Engineer: The target is the TrkA C-terminal domain protein from Peptoniphilus. Target sequence: MYEHNVEENGKLKDKLIKDISFPVNLMIVEIDRGTEKIVPKGDTKLMSGDKLLVIAPKGDFYKVVEYFKD
The starting antibody, heavy chain then light chain, each numbered sequentially: VH: EVKLQESGPSLVKPSQTLSLTCSVTGDSDDYGLWSWIRQFPGNRLEYMGFVLSSGKAYYNPSLKSRISITRDTSKNQYYLDLNSVTTEDTAVYYCANILDFYWGQGTTVTVSS VL: DIELTQSPATLSVTPGNSVSISCRASQSLEGSNGDRFLFWYQQKSHESPRLLIKYLNELDSGIPSRFSGSGSGTDFTLSINSVETEDLAVYFCQQFVDNILTFGGGTKLEIK

Here is the predicted structure of the unmutated complex.
């Protein structure tokens, strides 16, 4: 599993999950938005400060890390 | 190669807690979605929940607050506790890693007085 | 929750013929990768489920190429070209779009 913090100046800020073209078969399992945890859907908008919990096939883990680098 | 094996009682009385263990052997690196899935008479499959290596767990809402899935990484095991069982909880219980698609052999649990 | 409805419930086929098994979702499988979180399993009598197709259309390692998966949105299909007697099993679709796995009710494939 990989945790990613959505940054104010990051590439994911204000994007709907369905509009992001991920390079691998990955899935956002949960968004921790401070006092609440959200089960995301395609129309969920990512916001600055969101903590994303991401899963992917074992062989693709390095691609997940590379994709989420700033 | 990773292998999963369920263990626990085959008969549980109504209102008791069903407790099962999944033992993980082989070249496991703690990566995955360590889950419990049950199959009712008549073949219907129901996902129950999973636990991460961090100990964080996620549950099927249909099981209300009766379910707990926990992990002991020192023993390479994870557990199912299902409280207040009824005869409708009679099923074959599988442990599985749903990210890498490893399934145990399943264990039959009958809930009967 | 997303419900998966499989049809037919039972299918009887002569070896060598081809079949298709339908899986219909109660709502479109939306998500970051959309329809790719659709999977197919084979379960033989007294065995645990075996993965056939992962991520909509990717054959799992060791699965014969006569199996294939397709579809999008709400309608998905498992195809078996030139069915063999060893294919006697119950087949399930499964989705994992909203982090809750749901399974179809199963399709029993019988061999004549």
């Amino acid at each position: 599993m990989y945790e990613h913090n959505v940054e104010e100046n990051g590439k994911l800020k204000d994007k709907l999950i369905k509009d992001i073209s991920f390079p691998v078969n990955l899935m956002i399992v949960e968004i921790d938005r401070g006092t609440e945890k959200i089960v995301p859907k395609g129309d969920t908008k990512l916001m600055s400060g969101d903590k994303l919990l991401v899963i992917a096939p074992k062989g693709d883990f390095y691609k997940v890390v590379e994709y989420f680098k700033d | 190669e990773v292998k999963l094996q369920e263990s626990g009682p085959s008969l549980v009385k109504p209102s008791q807690t069903l407790s099962l263990t999944c033992s993980v052997t082989g070249d496991s690196d703690d990566y995955g979605l360590w889950s419990w899935i049950r199959q009712f008479p008549g073949n219907r499959l129901e996902y129950m929940g999973f636990v991460l290596s961090s100990g964080k767990a996620y549950y099927n809402p249909s099981l209300k607050s009766r379910i707990s899935i926990t992990r002991d990484t020192s023993k390479n095991q994870y557990y199912l506790d299902l409280n207040s069982v009824t005869t409708e909880d009679t099923a074959v219980y599988y442990c599985a890693n749903i990210l890498d698609f490893y399934w145990g052999q399943g264990t039959t649990v009958t809930v009967s007085s | 929750d997303i419900e998966l409805t499989q049809s037919p419930a039972t299918l009887s086929v002569t070896p060598g013929n081809s079949v298709s098994i339908s899986c219909r979702a109660s709502q479109s499988l939306e998500g970051s990768n959309g329809d790719r979180f659709l999977f197919w399993y084979q379960q033989k009598s007294h065995e645990s489920p075996r993965l056939l197709i992962k991520y909509l259309n990717e054959l799992d390692s060791g699965i014969p190429s006569r199996f294939s998966g397709s579809g999008s949105g709400t309608d998905f299909t498992l195809s078996i070209n030139s069915v063999e007697t060893e294919d006697l099993a119950v087949y399930f679709c499964q989705q994992f779009v909203d982090n809750i796995l749901t399974f179809g009710g199963g399709t029993k494939l019988e061999i004549k």

Analyst: Every structure and binding effect discussed here is a plausible estimate from a structure-prediction model, not a measurement.

Engineer: The first design combines heavy L52F and heavy K56I, both in CDR-H2, with light F96L in CDR-L3. In the baseline, heavy L52 rests on target M1, heavy K56 forms a salt bridge with target E30 but sits near target K37, and light F96 covers target M27. True or false: these edits change binding very little?

Analyst: False; binding is predicted to deteriorate. The model gives no trustworthy placement for the new side chains, so their contacts can't be read. Isoleucine cannot form a salt bridge with E30, which may contribute, but the three edits aren't separated. The baseline stays as it was.

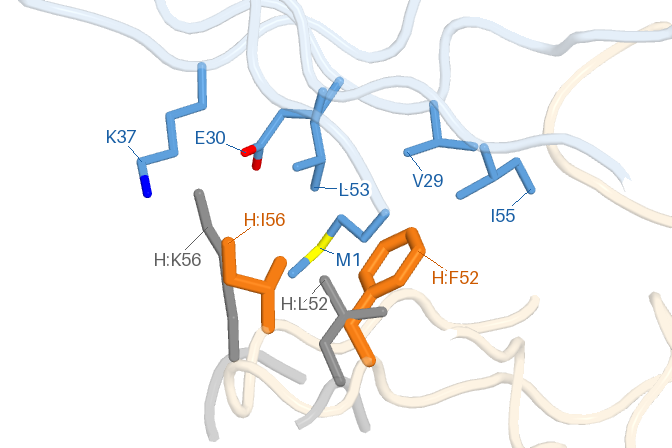
Close-up of heavy L52F and heavy K56I near target M1, V29, E30, K37, L53 and I55, with old side chains gray, new ones orange and target residues blue. The close-ups each come from a single predicted structure, whose polar contacts are dashed; the text follows the consensus of the predictions, so the two can differ.

Engineer: Next come light S32T in CDR-L1, and light Y55F and light E58Y in CDR-L2. S32 touches target I17 and F22, Y55 lies against N25 and P57, and E58 only grazes N25. Does this set hurt or help?

Analyst: It hurts, by prediction. The new contacts are again unresolved. Y55F removes a hydroxyl and E58Y removes a negative charge, but nothing here shows which edit matters. The baseline is unchanged.

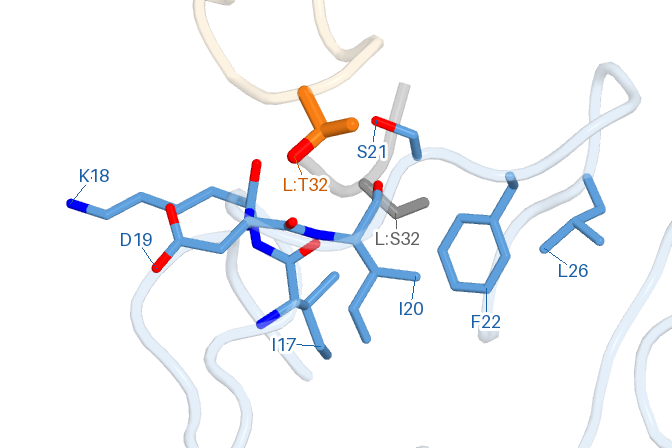
Close-up of light S32T, laid onto the earlier design's pose, with target I17, K18, D19, I20, S21, F22 and L26.

Engineer: Now heavy L33I in CDR-H1, heavy Y58I in CDR-H2 and light Y55N in CDR-L2. Heavy L33 sits on target I55. Heavy Y58 covers V29 and E30 and hydrogen-bonds to E30. Light Y55 is still against N25 and P57. Is this an improvement?

Analyst: No; predicted binding is neither better nor worse. Heavy I33 keeps I55, heavy I58 merely brushes V29, and light N55 hydrogen-bonds to N25. Elsewhere, heavy D27 gains a salt bridge with K58, while light N33 loses a hydrogen bond to the V24 backbone. Gains and losses may roughly cancel. The baseline stays.

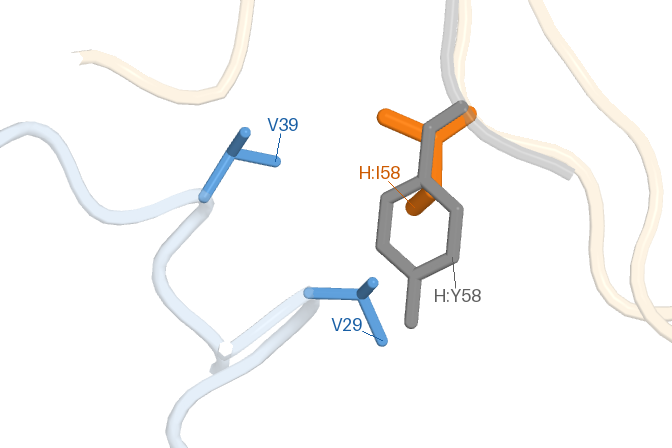
Close-up of heavy Y58I, with the old binder laid onto the new pose, near target V29 and V39.

Engineer: A single edit follows: heavy D100E in CDR-H3. D100 makes only slight contact with target K58, in a loop. How does the edit rate?

Analyst: Beneficial, most likely, and by a large margin. E100 now hydrogen-bonds to the K58 backbone. Glutamate keeps aspartate's negative charge on a longer side chain, which probably helps it reach this lysine. With no other edit present, the predicted gain belongs to D100E, and the baseline now carries heavy E100.

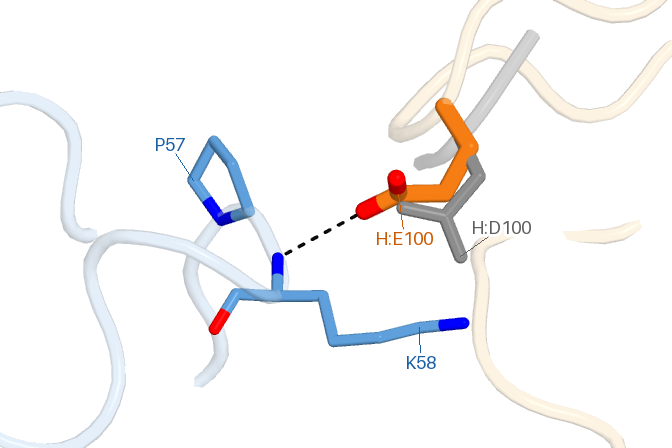
Close-up of heavy D100E near target P57 and K58.

Engineer: Onto that baseline go heavy Y31F in CDR-H1, heavy Y58I and light N99W in CDR-L3. Y31 touches I55, A56 and K58 and hydrogen-bonds to the A56 backbone. Y58 still engages V29 and E30, and N99 hydrogen-bonds to the I28 backbone. What is the consequence?

Analyst: Much reduced binding, as predicted. F31 moves to target F61, and I58 touches V39. W99 gains broad contact with M27, I28, V29 and V39, plus a hydrogen bond to the P40 backbone. Yet heavy D29 loses its salt bridge with K58. Phenylalanine lacks the hydroxyl that tyrosine offers A56, a plausible part of the loss, though the edits are not isolated. The baseline holds.

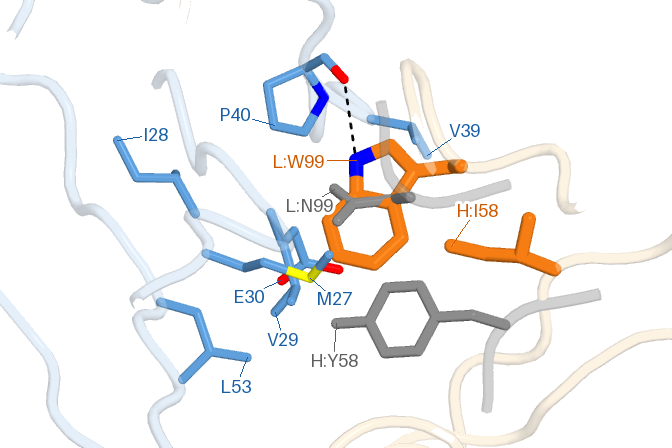
Close-up of light N99W and heavy Y58I, with target M27, I28, V29, E30, V39, P40 and L53.

Engineer: The next design has heavy Y58G, heavy L99V in CDR-H3 and light N33D in CDR-L1. Y58 has its usual place on V29 and E30, L99 covers I55, A56 and P57, and N33 lightly touches F22, V24 and N25. True or false: binding barely changes?

Analyst: False; binding is predicted to deteriorate sharply. No new contacts can be read. Glycine has no side chain to replace tyrosine's contacts, and valine is smaller than leucine, so lost surface is a reasonable suspicion for the set. The baseline remains.

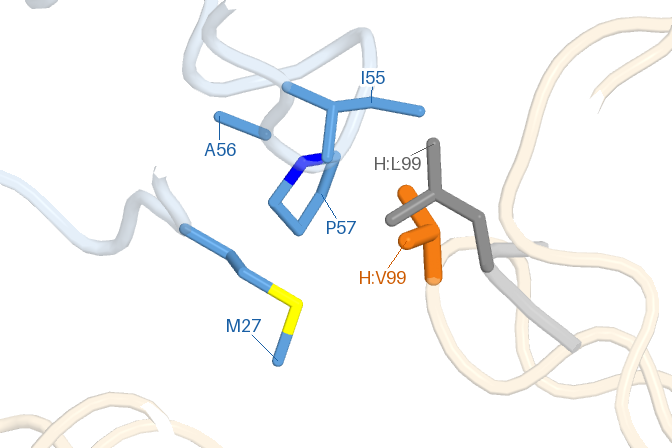
Close-up of heavy L99V near target M27, I55, A56 and P57.

Engineer: Then heavy K56Y, light S32Y and light Y55L. K56 pairs with E30 near K37. S32 hydrogen-bonds to the I20 backbone, its own backbone bonds to that of K18, and Y55 rests on N25 and P57. Hurt or help?

Analyst: Hurt, strongly, in the prediction. The new side chains have no dependable placement. K56Y gives up the positive charge facing E30, but the bulkier residue at light 32 or the change at light 55 could matter as much. The baseline is kept.

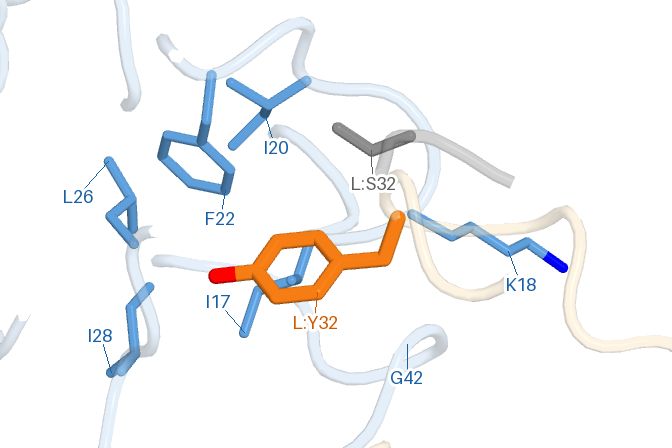
Close-up of light S32Y, laid onto the earlier design's pose, with target I17, K18, I20, F22, L26, I28 and G42.

Engineer: This design brings heavy L52Y, heavy Y58R and light Y55S. L52 touches M1, Y58 holds V29 and E30, and Y55 sits on N25 and P57. Does it represent an improvement?

Analyst: No, a regression, and a large one by prediction. The contacts are unresolved, so they don't explain it. Arginine could in principle pair with E30, but any such benefit doesn't rescue the set. The baseline stands.

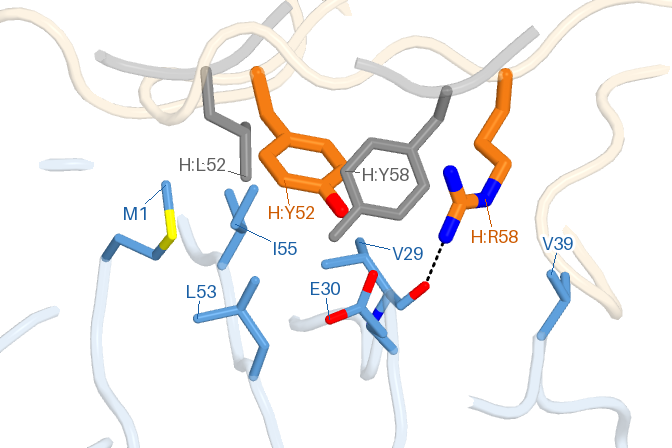
Close-up of heavy Y58R and heavy L52Y near target M1, V29, E30, V39, L53 and I55.

Engineer: Another single edit: heavy E100R. E100 hydrogen-bonds to the K58 backbone. How would you rate it?

Analyst: Harmful, most likely, and severely so. R100 has no reliable modelled position, but it places a positive charge where the target presents lysine, so repulsion is the likely reason. The baseline keeps E100.

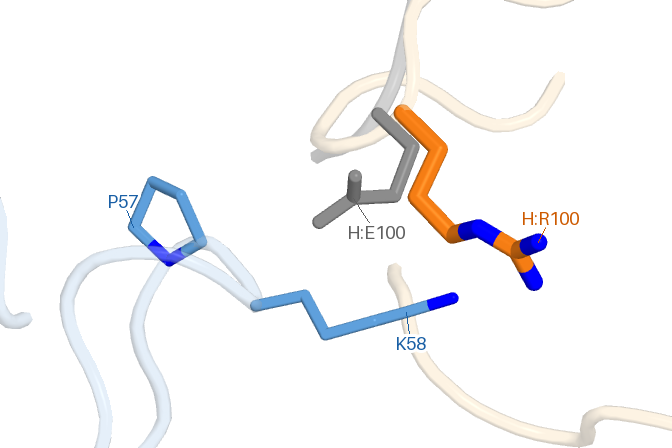
Close-up of heavy E100R, laid onto the earlier design's pose, near target P57 and K58.

Engineer: Three CDR-L1 edits come together: light S32Y, N33W and F37L. S32 has its hydrogen bonds at K18 and I20, N33 grazes F22, V24 and N25, and F37 covers N25 and M27. What is the binding consequence?

Analyst: Reduced binding, by prediction. Y32 reaches I17 and F22, and W33 reaches F22 and L26, but L37 has no lasting target contact. The added aromatic surface apparently doesn't repay the lost polar contacts and the lost phenylalanine. The baseline is unchanged.

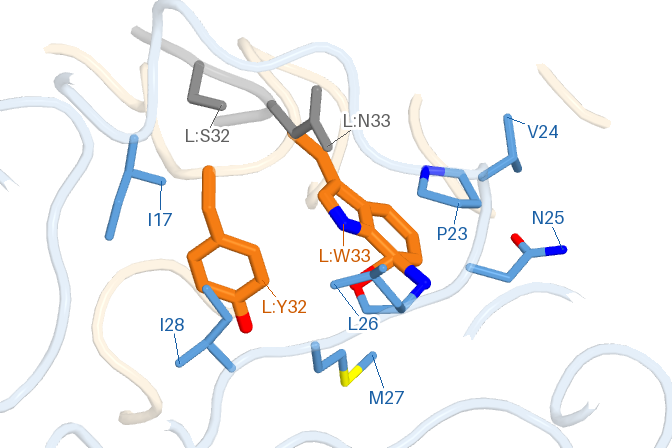
Close-up of light S32Y and light N33W, with the old binder laid onto the new pose, near target I17, P23, V24, N25, L26, M27 and I28.

Engineer: Next are heavy D29G and Y31I in CDR-H1, with light D98Y in CDR-L3. D29 forms a salt bridge with K58, Y31 touches I55, A56 and K58 and bonds to the A56 backbone, and D98 lies on K41 and bonds to the G42 backbone. True or false: little changes?

Analyst: False; predicted binding deteriorates greatly. The new contacts can't be read, but the edits remove two negative charges near target lysines and a tyrosine hydroxyl. Any of these may contribute. The baseline stays put.

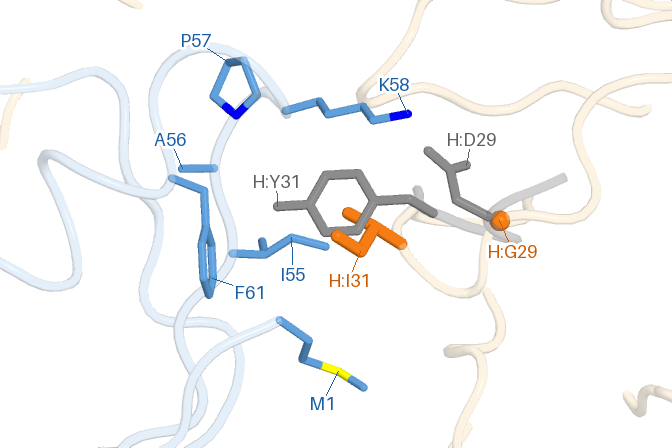
Close-up of heavy Y31I and heavy D29G near target M1, I55, A56, P57, K58 and F61.

Engineer: Now three CDR-H2 edits: heavy S54T, K56S and A57V. S54 grazes M1, K56 bridges to E30 near K37, and A57 has no steady target contact. Do they hurt or help?

Analyst: They help, according to the prediction. T54 now rests on L53, S56 hydrogen-bonds to E30, and V57 still touches nothing steadily. Serine gives up the salt bridge but also removes a positive charge near K37, which may make the trade acceptable. Credit can't be divided among the three. The baseline now has T54, S56 and V57 alongside E100.

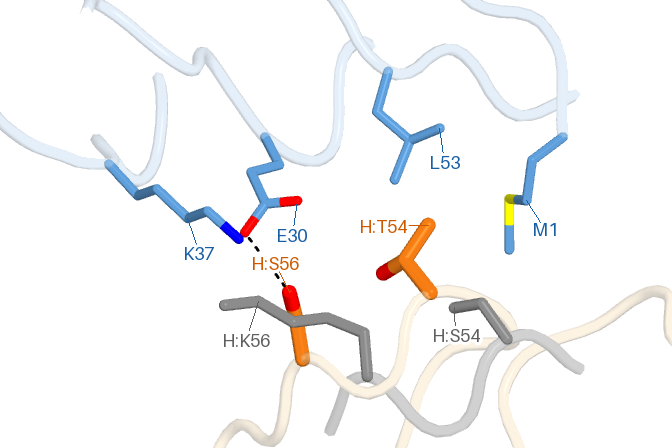
Close-up of heavy K56S and heavy S54T near target M1, E30, K37 and L53.

Engineer: Heavy L99I comes alone, with L99 resting on I55. Is it an improvement?

Analyst: No; predicted binding is neither better nor worse. I99 still meets I55. Leucine and isoleucine are both greasy and equal in size, which fits the result. The baseline keeps L99.

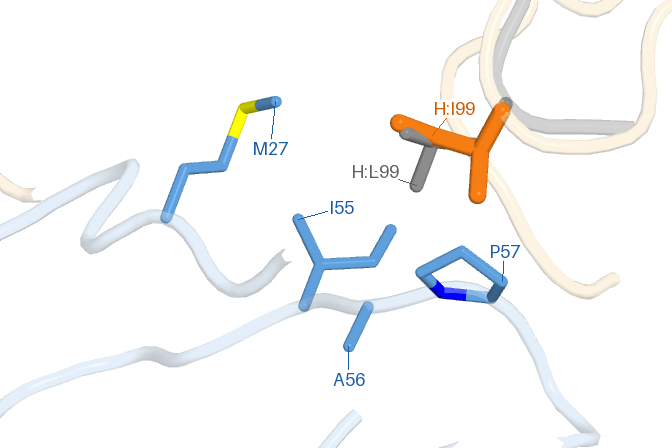
Close-up of heavy L99I near target M27, I55, A56 and P57.

Engineer: Then heavy Y31M, heavy Y58I and light N33V. Y31 touches M1 and K58 and bonds to the A56 backbone. Y58 bonds to E30 and covers V39. N33 now bonds to the I28 and P40 backbones. Your rating?

Analyst: Harmful, most likely, with a large predicted loss. M31 keeps only M1, I58 touches V29 and V39, and V33 shifts to F22. All three replacements lack the polar groups behind those hydrogen bonds, a likely shared reason. The baseline is retained.

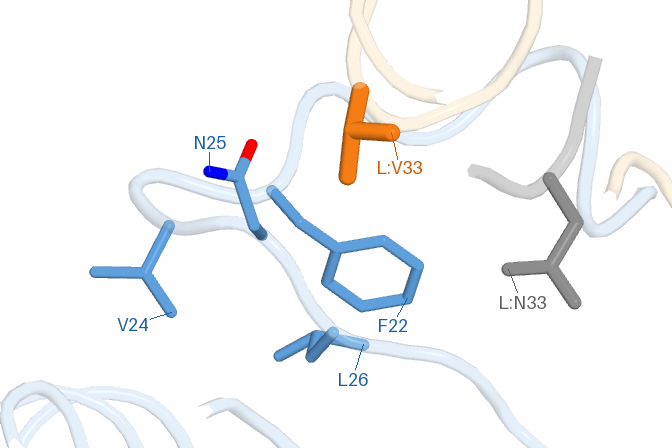
Close-up of light N33V, with the old binder laid onto the new pose, near target F22, V24, N25 and L26.

Engineer: Light S32L is tried alone. In this baseline S32 only skims G42. What is the consequence?

Analyst: Essentially unaltered binding in the prediction. L32 also just skims G42, so the greasier side chain finds little to use. The baseline keeps S32.

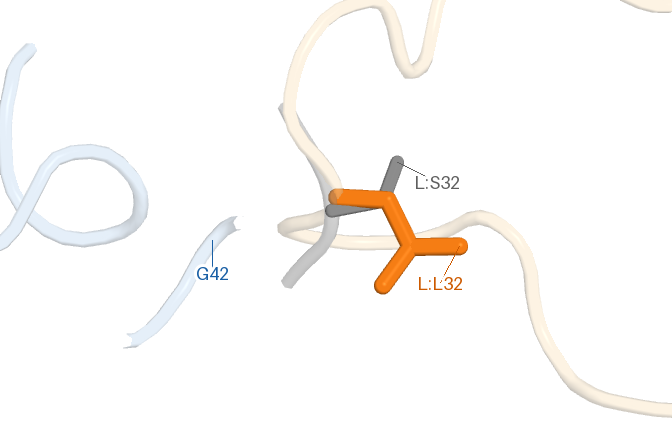
Close-up of light S32L near target G42.

Engineer: The next set is light S32A, N57D in CDR-L2 and D98E. S32 skims G42, N57 has no steady target contact, and D98 lies on K41. True or false: binding changes very little?

Analyst: False; binding is predicted to improve. The listed contacts hardly change: A32 still skims G42, D57 touches nothing steadily, and E98 stays on K41. They don't explain the gain, though extra negative charge facing a lysine-rich target may help. All three edits join the baseline.

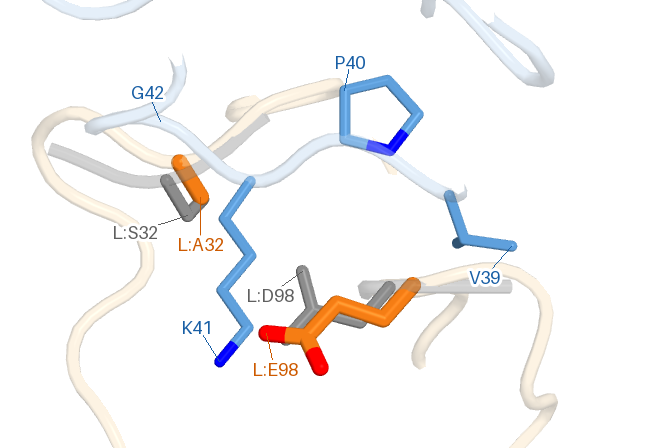
Close-up of light D98E and light S32A near target V39, P40, K41 and G42.

Engineer: Last, heavy S56K, heavy E100D and light A32S. S56 hydrogen-bonds to E30, E100 has a salt bridge with K58, and A32 skims G42. Hurt or help?

Analyst: Hurt, and badly, by prediction. K56 regains a salt bridge with E30 but sits near K37 again. D100 only grazes P57 and K58, and S32 makes slight contacts. Heavy T54 and Y58 also lose L53 and V39. The shorter acid at heavy 100 is a likely contributor, but not an isolated one. The baseline stands.

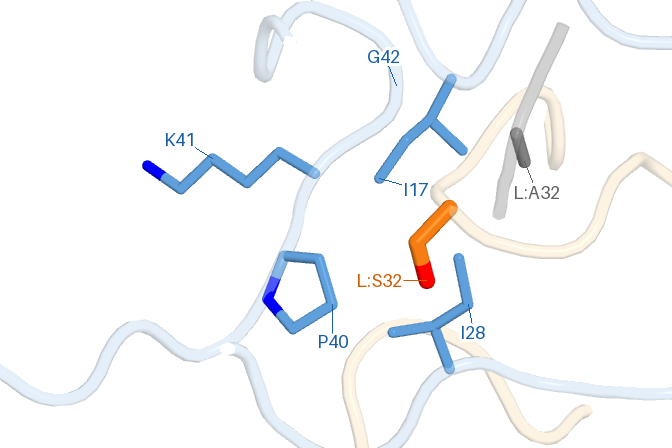
Close-up of light A32S, with the old binder laid onto the new pose, near target I17, I28, P40, K41 and G42.

Engineer: Which design is best overall?

Analyst: The standing baseline, with heavy D100E, S54T, K56S and A57V and light S32A, N57D and D98E. It is predicted to bind far better than the start. Final heavy and light chains: VH: EVKLQESGPSLVKPSQTLSLTCSVTGDSDDYGLWSWIRQFPGNRLEYMGFVLSTGSVYYNPSLKSRISITRDTSKNQYYLDLNSVTTEDTAVYYCANILEFYWGQGTTVTVSS VL: DIELTQSPATLSVTPGNSVSISCRASQSLEGANGDRFLFWYQQKSHESPRLLIKYLDELDSGIPSRFSGSGSGTDFTLSINSVETEDLAVYFCQQFVENILTFGGGTKLEIK

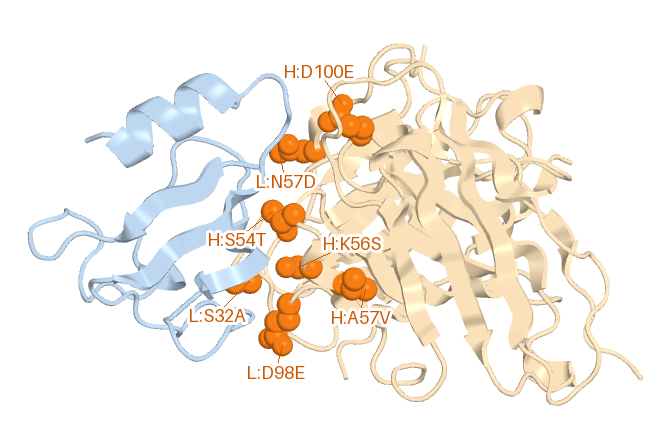
The whole final complex, with the target pale blue, the binder pale orange, and the side chains that differ from the start as orange spheres.

Engineer: What does this target want from a binder?

Analyst: The predictions favor acids facing its lysines. Heavy 100 is the clearest case: glutamate beats aspartate and arginine fails, each tested alone. Heavy D29 also pairs with K58, and light E98 lies on K41; their edits came only in groups.

Engineer: And the other positions?

Analyst: Heavy Y31 seems worth keeping for its hydrogen bond to the A56 backbone: every set replacing it with phenylalanine, isoleucine or methionine does far worse. Heavy 99 wants a greasy side chain, with leucine and isoleucine equivalent. Heavy Y58 serves both E30 and V39, though one set with isoleucine there breaks even. At heavy 56, serine belongs to the best design, and lysine's pairing with E30 comes with K37 nearby.

On the light chain, N33 and N99 offer hydrogen bonds to target backbone, while F37 and F96 cover the M27 area. Sets altering them lose, without proving which edit is responsible. Light 32 tolerates leucine and appears in the best design as alanine, but both sets with tyrosine there lose. Light 55 remains unclear.

Engineer: What should be avoided?

Analyst: Above all, positive charge facing K58. The predictions also advise against trading away several polar contacts at once for greasy or aromatic bulk.